# Nanobody mutations against a toxin-antitoxin translational repressor

The target was the cytotoxic translational repressor of a toxin-antitoxin stability system.

Target sequence: MYQVRYSKKAQKQIKKLDKSVQRFLFSWIDKHIDGSDNPRQFGKGLTGNHAREWRYRIGDYRLICDIEDDKLIILALEFGHRRDIYK

Starting nanobody, numbered sequentially along the chain: DVQLQASGGGSVQAGGSLRLSCVASQNISRFTTIGWYRQVPGSQRERVALIVLDFILYAGSVEGRFTISRDNAKNSIYLQMNNLKPEDSAVYYCRALDNSEYWGQGTQVTVSS

Folding the sequences together gives this model.
């Protein structure tokens, strides 16, 4: 089962958001991807300079991850509003 | 490595209270996720309460009744359980997460009607 980890950058970005947004994010992660056997059931692979990254759509927010299949880790790299994250 | 030692379980009548403790062998401020899970035989472990990057999440069935907290000076994580119900009966496990995952050995909570 895959488990979610958080990069230092993602931690800083998340801590700046209202608590309601943090609750939404962490509830979504807990329900859909943390402990999952299929982390790619949701979301979409990125292209171009970010081709190794996976993006989840969480309402108006985007969670960018590196999925490390050999370690069963979903590493959260960035989190933010769709206007602020990889346009 | 990190060891987690859970305690504070026991038997109590419905409506009662218990306080679970989990003591870590290392500084708990290093973990990005700490919390409590519970398991009834034949079922998977379910989340009870988490602290993720200082944000607190509760399962809906325990919100308003349970309170998670931590004491960094004592390397301890607590779960205050109030207004206990028979359906809260389970083995309770503490969990800590950084680059690795650590689990306590569990402590049994039994709530009789």
């Amino acid at each position: 089962m895959y488990q979610v980890r958080y990069s230092k950058k993602a931690q800083k970005q998340i801590k700046k958001l209202d608590k309601s947004v943090q609750r939404f994010l962490f509830s979504w992660i807990d329900k859909h991807i943390d402990g999952s056997d299929n982390p790619r059931q949701f979301g979409k692979g990125l292209t171009g300079n970010h081709a190794r990254e996976w993006r989840y759509r969480i309402g108006d927010y985007r969670l960018i991850c590196d999925i490390e299949d050999d370690k069963l880790i979903i590493l959260a790299l960035e989190f933010g509003h769709r206007r602020d994250i990889y346009k | 490595d990190v060891q987690l030692q859970a305690s504070g379980g026991g038997s109590v009548q419905a409506g009662g209270s218990l306080r679970l403790s989990c003591v870590a062998s290392q500084n708990i401020s290093r973990f990005t996720t700490i919390g409590w899970y519970r398991q009834v035989p034949g079922s998977q472990r379910e989340r009870v309460a988490l602290i993720v990057l200082d944000f607190i999440l509760y399962a809906g069935s325990v919100e308003g009744r349970f309170t998670i907290s931590r004491d960094n000076a004592k390397n301890s994580i607590y779960l205050q359980m109030n207004n206990l119900k028979p359906e809260d009966s389970a083995v309770y496990y503490c969990r800590a997460l950084d680059n690795s995952e650590y689990w306590g050995q569990g402590t049994q909570v039994t709530v009789s009607s």

All structures and binding changes were computed rather than measured, reflecting how a predictive model judged each variant's interface.

## Step 1: L50H

Binder Leu50, in CDR2, made no consistent contact with the target. With histidine there, the modelled interface improved, and the variant became the incumbent. His50 hydrogen-bonded to target Asp30, while framework Arg47 gained a hydrogen bond to that residue's backbone and a salt bridge to target Asp34. Satisfying this acidic patch probably outweighed the loss of a salt bridge between binder Glu63 and target Arg23.

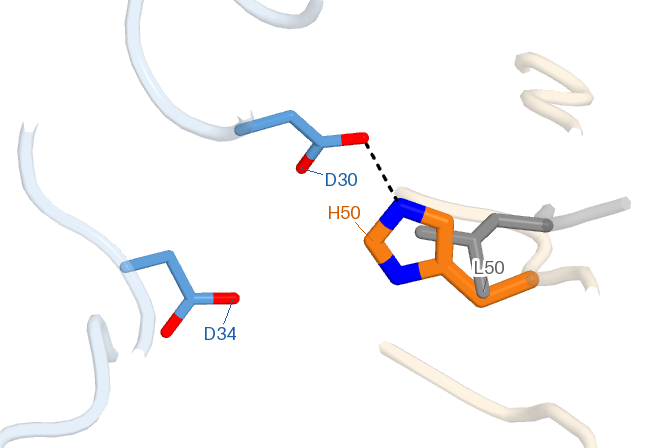
L50H near target Asp30 and Asp34, with the old side chain in gray, the new one in orange and target residues in blue. Each close-up shows one of several predicted models, with close polar atoms joined by dashes; the text counts only contacts that most of the models share.

## Step 2: L53F

In CDR2, Leu53 rested against target Gln11 and Phe26. Phenylalanine left the modelled interface essentially unchanged and was not adopted. The ring also reached target Tyr6, Ile14 and Lys15, and binder Leu57 met target Asp30. The larger side chain evidently fitted, but broader contact brought no predicted benefit in this background.

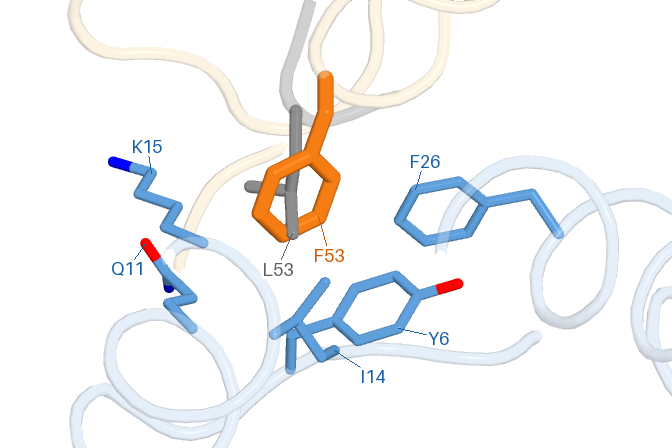
L53F with target Tyr6, Gln11, Ile14, Lys15 and Phe26.

## Step 3: N99D

The backbone of CDR3 Asn99 hydrogen-bonded to target Arg5. Aspartate made no appreciable difference to the modelled interface, so the incumbent stood. Asp99 only grazed Arg5 and formed no salt bridge, which may explain why the added negative charge did not help.

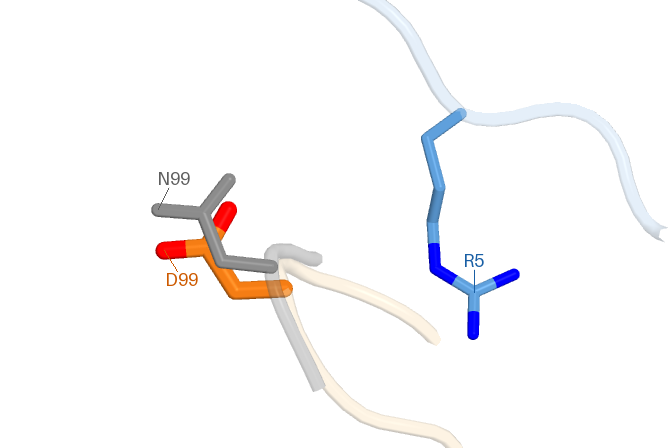
N99D beside target Arg5.

## Step 4: E101Q

Glu101, also in CDR3, formed a hydrogen bond with target Gln3. The modelled interface deteriorated with glutamine, and the mutation was dropped. Gln101 merely brushed target Gln3 and Arg5, and binder Arg47 lost its bond to the backbone of target Asp30. Because glutamine preserves glutamate's size, the missing charge near Arg5 was a plausible cause.

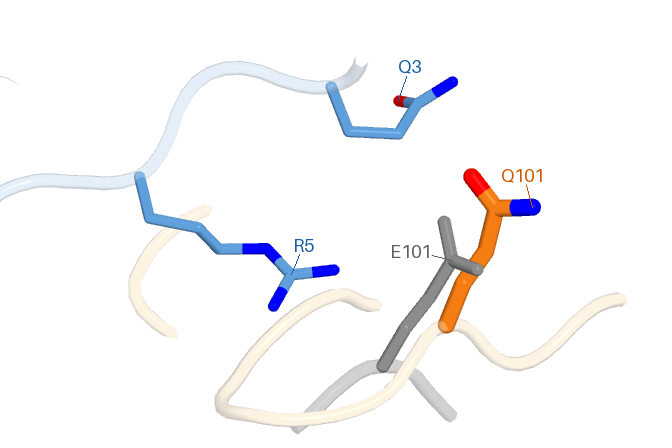
E101Q with target Gln3 and Arg5.

## Step 5: D98P

In the incumbent, CDR3 Asp98 had only marginal contact with target Arg5. Proline caused a large deterioration in the modelled interface and was discarded. Although Pro98 lay against Arg5, binder Glu101 lost its hydrogen bond to target Gln3. Proline restricts the backbone and removes its amide hydrogen, which may have disturbed the loop's fit along this target strand; the lost negative charge could also have contributed.

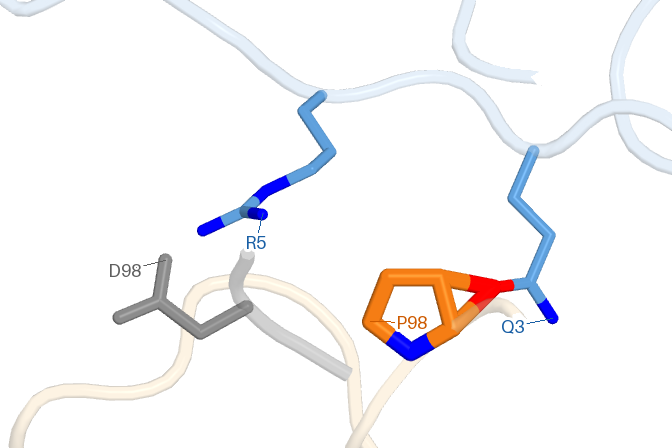
D98P near target Gln3 and Arg5, with the old binder superimposed on the new pose.

## Step 6: S100N

CDR3 Ser100 sat at the fringe of target Arg5. The modelled interface held steady with asparagine, and serine was retained. Asn100 was just as peripheral, suggesting that neither polar side chain contributed much.

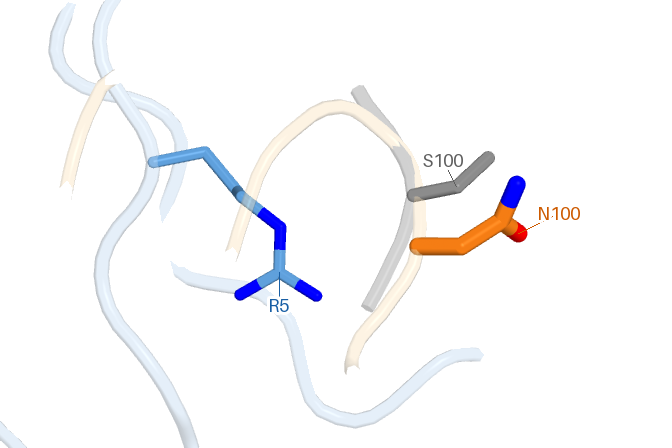
S100N beside target Arg5.

## Step 7: E101T

Threonine replaced Glu101, the CDR3 hydrogen-bond partner of target Gln3. The modelled interface deteriorated, leaving the incumbent in place. Thr101 still bonded to Gln3, and binder Arg95 even gained a salt bridge to target Asp34. The contacts therefore did not explain the decline, although glutamate's charge had again been removed.

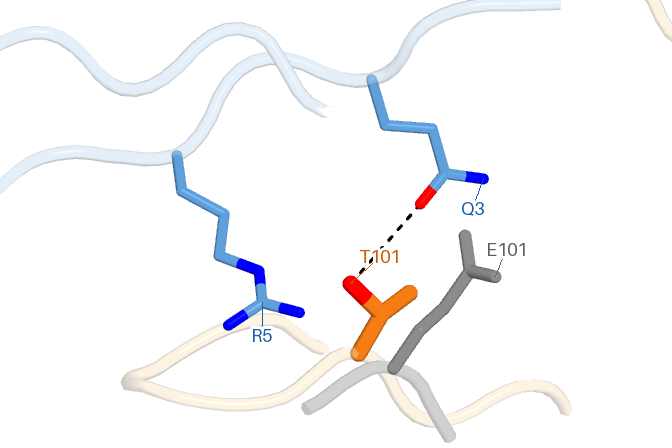
E101T with target Gln3 and Arg5.

## Step 8: F55Y

CDR2 Phe55 lay across target Lys19, Gln22, Arg23 and Phe26 on a helical surface. Tyrosine made the modelled interface deteriorate and was rejected. Tyr55 hydrogen-bonded to Arg23 and still packed against Arg23 and Phe26, but no longer against Lys19 or Gln22. Accommodating the hydroxyl may have shifted the ring, costing more in packing than the new bond returned.

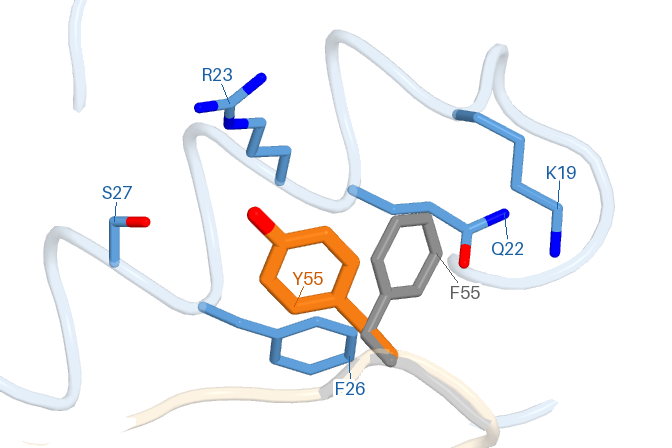
F55Y with target Lys19, Gln22, Arg23, Phe26 and Ser27.

## Step 9: I56P

Ile56, in CDR2, made only glancing contact with target Arg23. Proline improved the modelled interface, giving a new incumbent, L50H+I56P. Pro56 had no persistent target contact in this structure, so the benefit was probably indirect. Its ring may have held the loop in a shape that presented the neighboring Phe55 and Leu57 to the target.

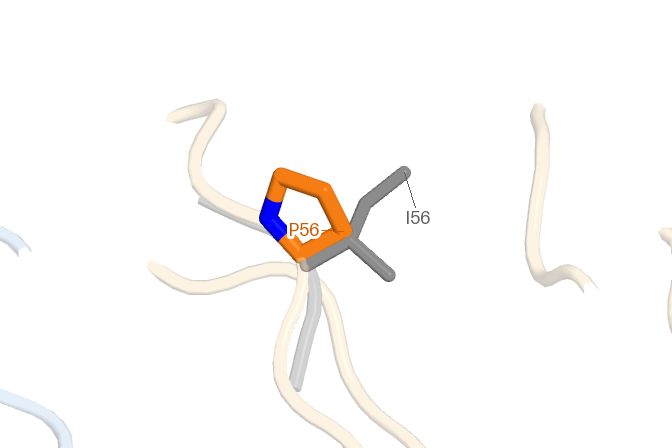
Close-up of I56P, with no target residue near enough to be drawn.

## Step 10: R95K

CDR3 Arg95 hydrogen-bonded to target Gln3. With lysine, the modelled interface stayed about level, and the mutation was not carried forward. Lys95 scarcely reached Gln3, while binder Leu97 gained packing against that residue. Either the hydrogen bond mattered little or the new packing offset its loss.

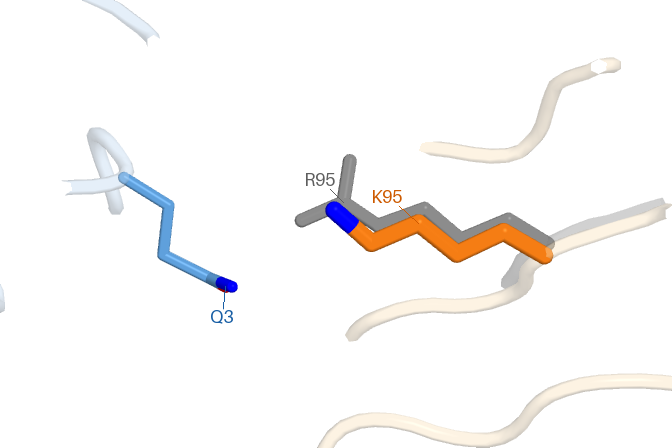
R95K beside target Gln3.

## Step 11: E101F

Glu101, still hydrogen-bonded to target Gln3, was changed to phenylalanine. The modelled interface deteriorated, and glutamate was kept. Phe101 lost the bond and only skimmed target Arg5. An amide, a hydroxyl and an aromatic ring had now all fallen short, consistent with a preference for negative charge here.

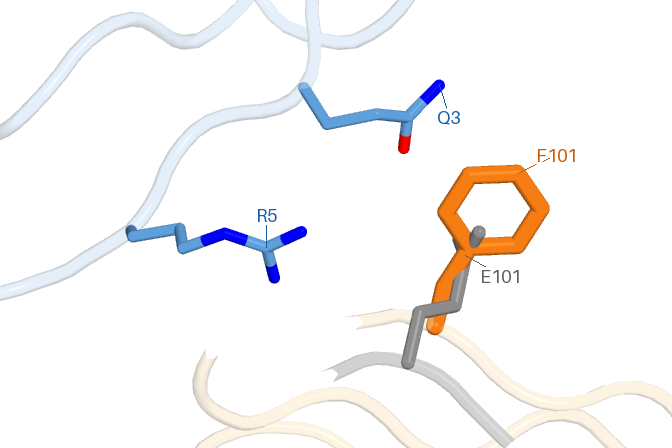
E101F with target Gln3 and Arg5.

## Step 12: L53F

Phenylalanine was introduced at CDR2 position 53 in the L50H+I56P background, where Leu53 touched target Gln11, Ile14 and Phe26. This time the modelled interface improved, and the variant took over as incumbent. Phe53 kept those contacts and added target Tyr6 and Lys15, although binder Glu101 lost its bond to target Gln3. The ring probably filled the largely nonpolar site more completely. Its partners were the same as in step 2, so contacts alone did not explain the different outcome; Pro56 may have helped the loop exploit them.

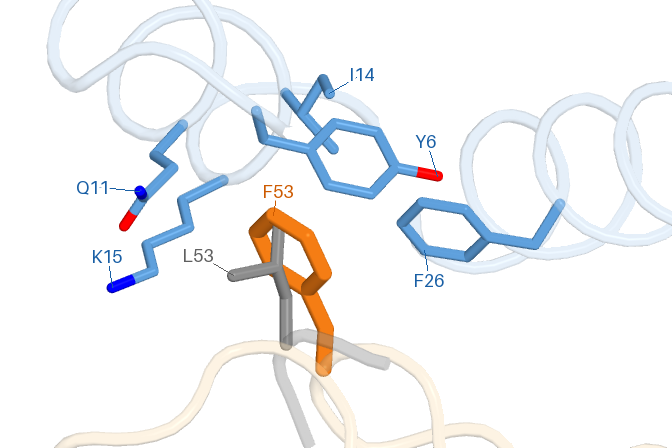
L53F among target Tyr6, Gln11, Ile14, Lys15 and Phe26.

## Step 13: V52I

CDR2 Val52 nestled against the aromatic target residues Tyr6 and Phe26. Isoleucine led to a deterioration in the modelled interface and was set aside. Ile52 touched the same partners, so its extra carbon may have crowded an already filled space.

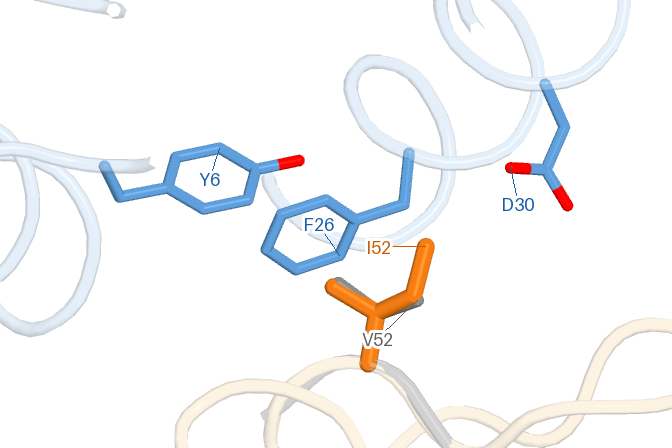
V52I with target Tyr6, Phe26 and Asp30.

## Step 14: P56L

In the current incumbent, CDR2 Pro56 accepted a backbone hydrogen bond from target Arg23. The modelled interface deteriorated sharply with leucine, so proline stayed. Leu56 made no lasting target contact, and a new hydrogen bond from binder Arg47 to the backbone of target Asp34 did not compensate. Proline's advantage over both isoleucine and leucine pointed to backbone shape rather than nonpolar bulk.

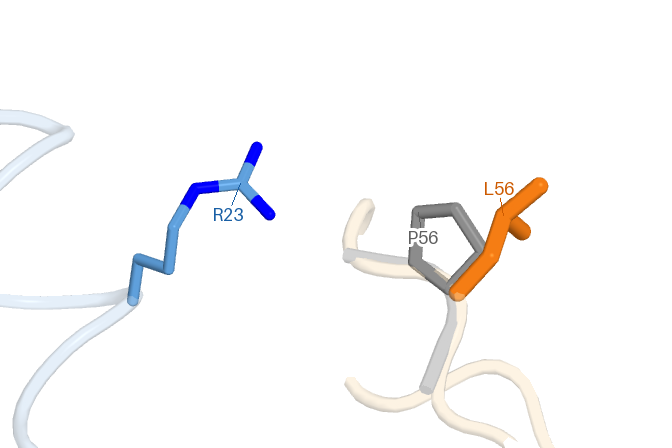
P56L near target Arg23.

## Step 15: V52F

Phenylalanine replaced Val52, which sat against target Tyr6 and Phe26. A large deterioration of the modelled interface followed, and the incumbent was retained. Phe52 kept Phe26 but exchanged Tyr6 for target Asp30. The ring was probably too big for valine's site and was pushed toward the acidic patch, in keeping with the smaller penalty for isoleucine.

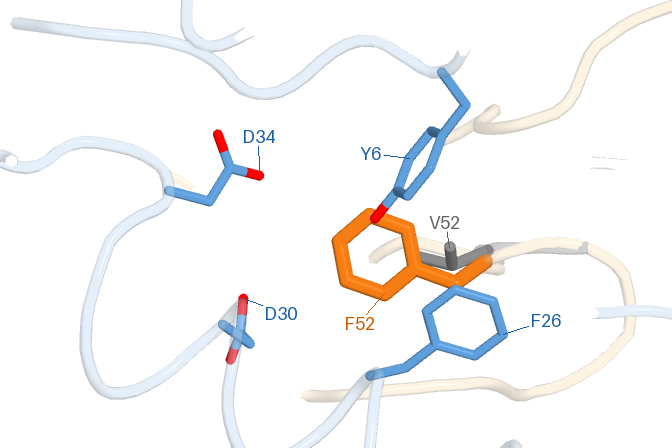
V52F with target Tyr6, Phe26, Asp30 and Asp34.

## Step 16: L57P

CDR2 Leu57 spanned target Arg23, Phe26 and Asp30 along a helix. With proline, the modelled interface deteriorated severely, and the mutation was abandoned. Pro57 lost steady contact with the target, and binder Arg47 lost its bond to the Asp30 backbone, although binder Tyr58 moved against Arg23. Proline probably lacked leucine's reach and may also have distorted the loop.

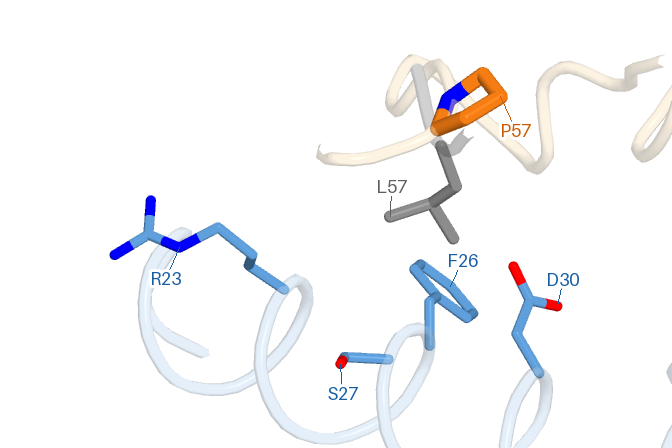
L57P with target Arg23, Phe26, Ser27 and Asp30.

## The resulting design

The best design overall was L50H+L53F+I56P, with all its mutations in CDR2. Its modelled interface was confidently predicted and greatly improved over that of the starting nanobody.

Final sequence: DVQLQASGGGSVQAGGSLRLSCVASQNISRFTTIGWYRQVPGSQRERVAHIVFDFPLYAGSVEGRFTISRDNAKNSIYLQMNNLKPEDSAVYYCRALDNSEYWGQGTQVTVSS

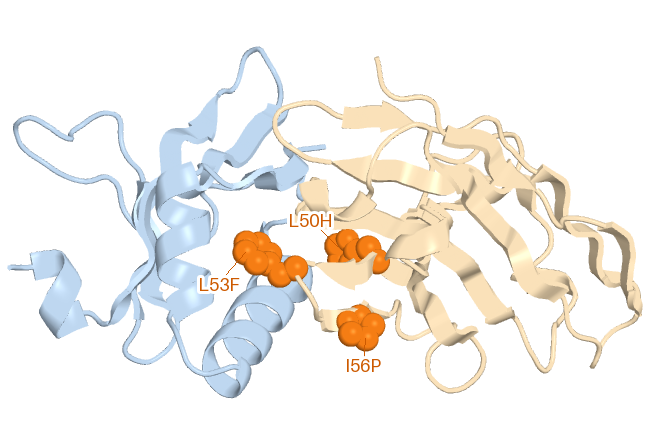
The whole final complex, with the target in pale blue, the binder in pale orange and side chains that differ from the start as orange spheres.

## What the predictions favored

The predictions favored a closely fitted, nonpolar CDR2 around target Phe26. This meant a small valine at binder position 52 against target Tyr6, phenylalanine at 53 reaching target Ile14 and Lys15, phenylalanine at 55 across target Lys19 and Gln22, and leucine at 57 along the helix. Proline suited position 56, apparently by shaping the loop, and the benefit of Phe53 appeared only once it was present.

The acidic target residues Asp30 and Asp34 were well served by binder Arg47, with His50 as a further hydrogen-bond partner for Asp30. CDR3 met target Gln3 and Arg5 through Arg95, Leu97 and the backbone of Asn99. Conservative mutations were tolerated at 95, 99 and 100, whereas position 101 seemed to prefer its negative charge.

The predictions argued against larger side chains at 52, a ring hydroxyl at 55, leucine at 56, neutral residues at 101, and proline at 57 or 98.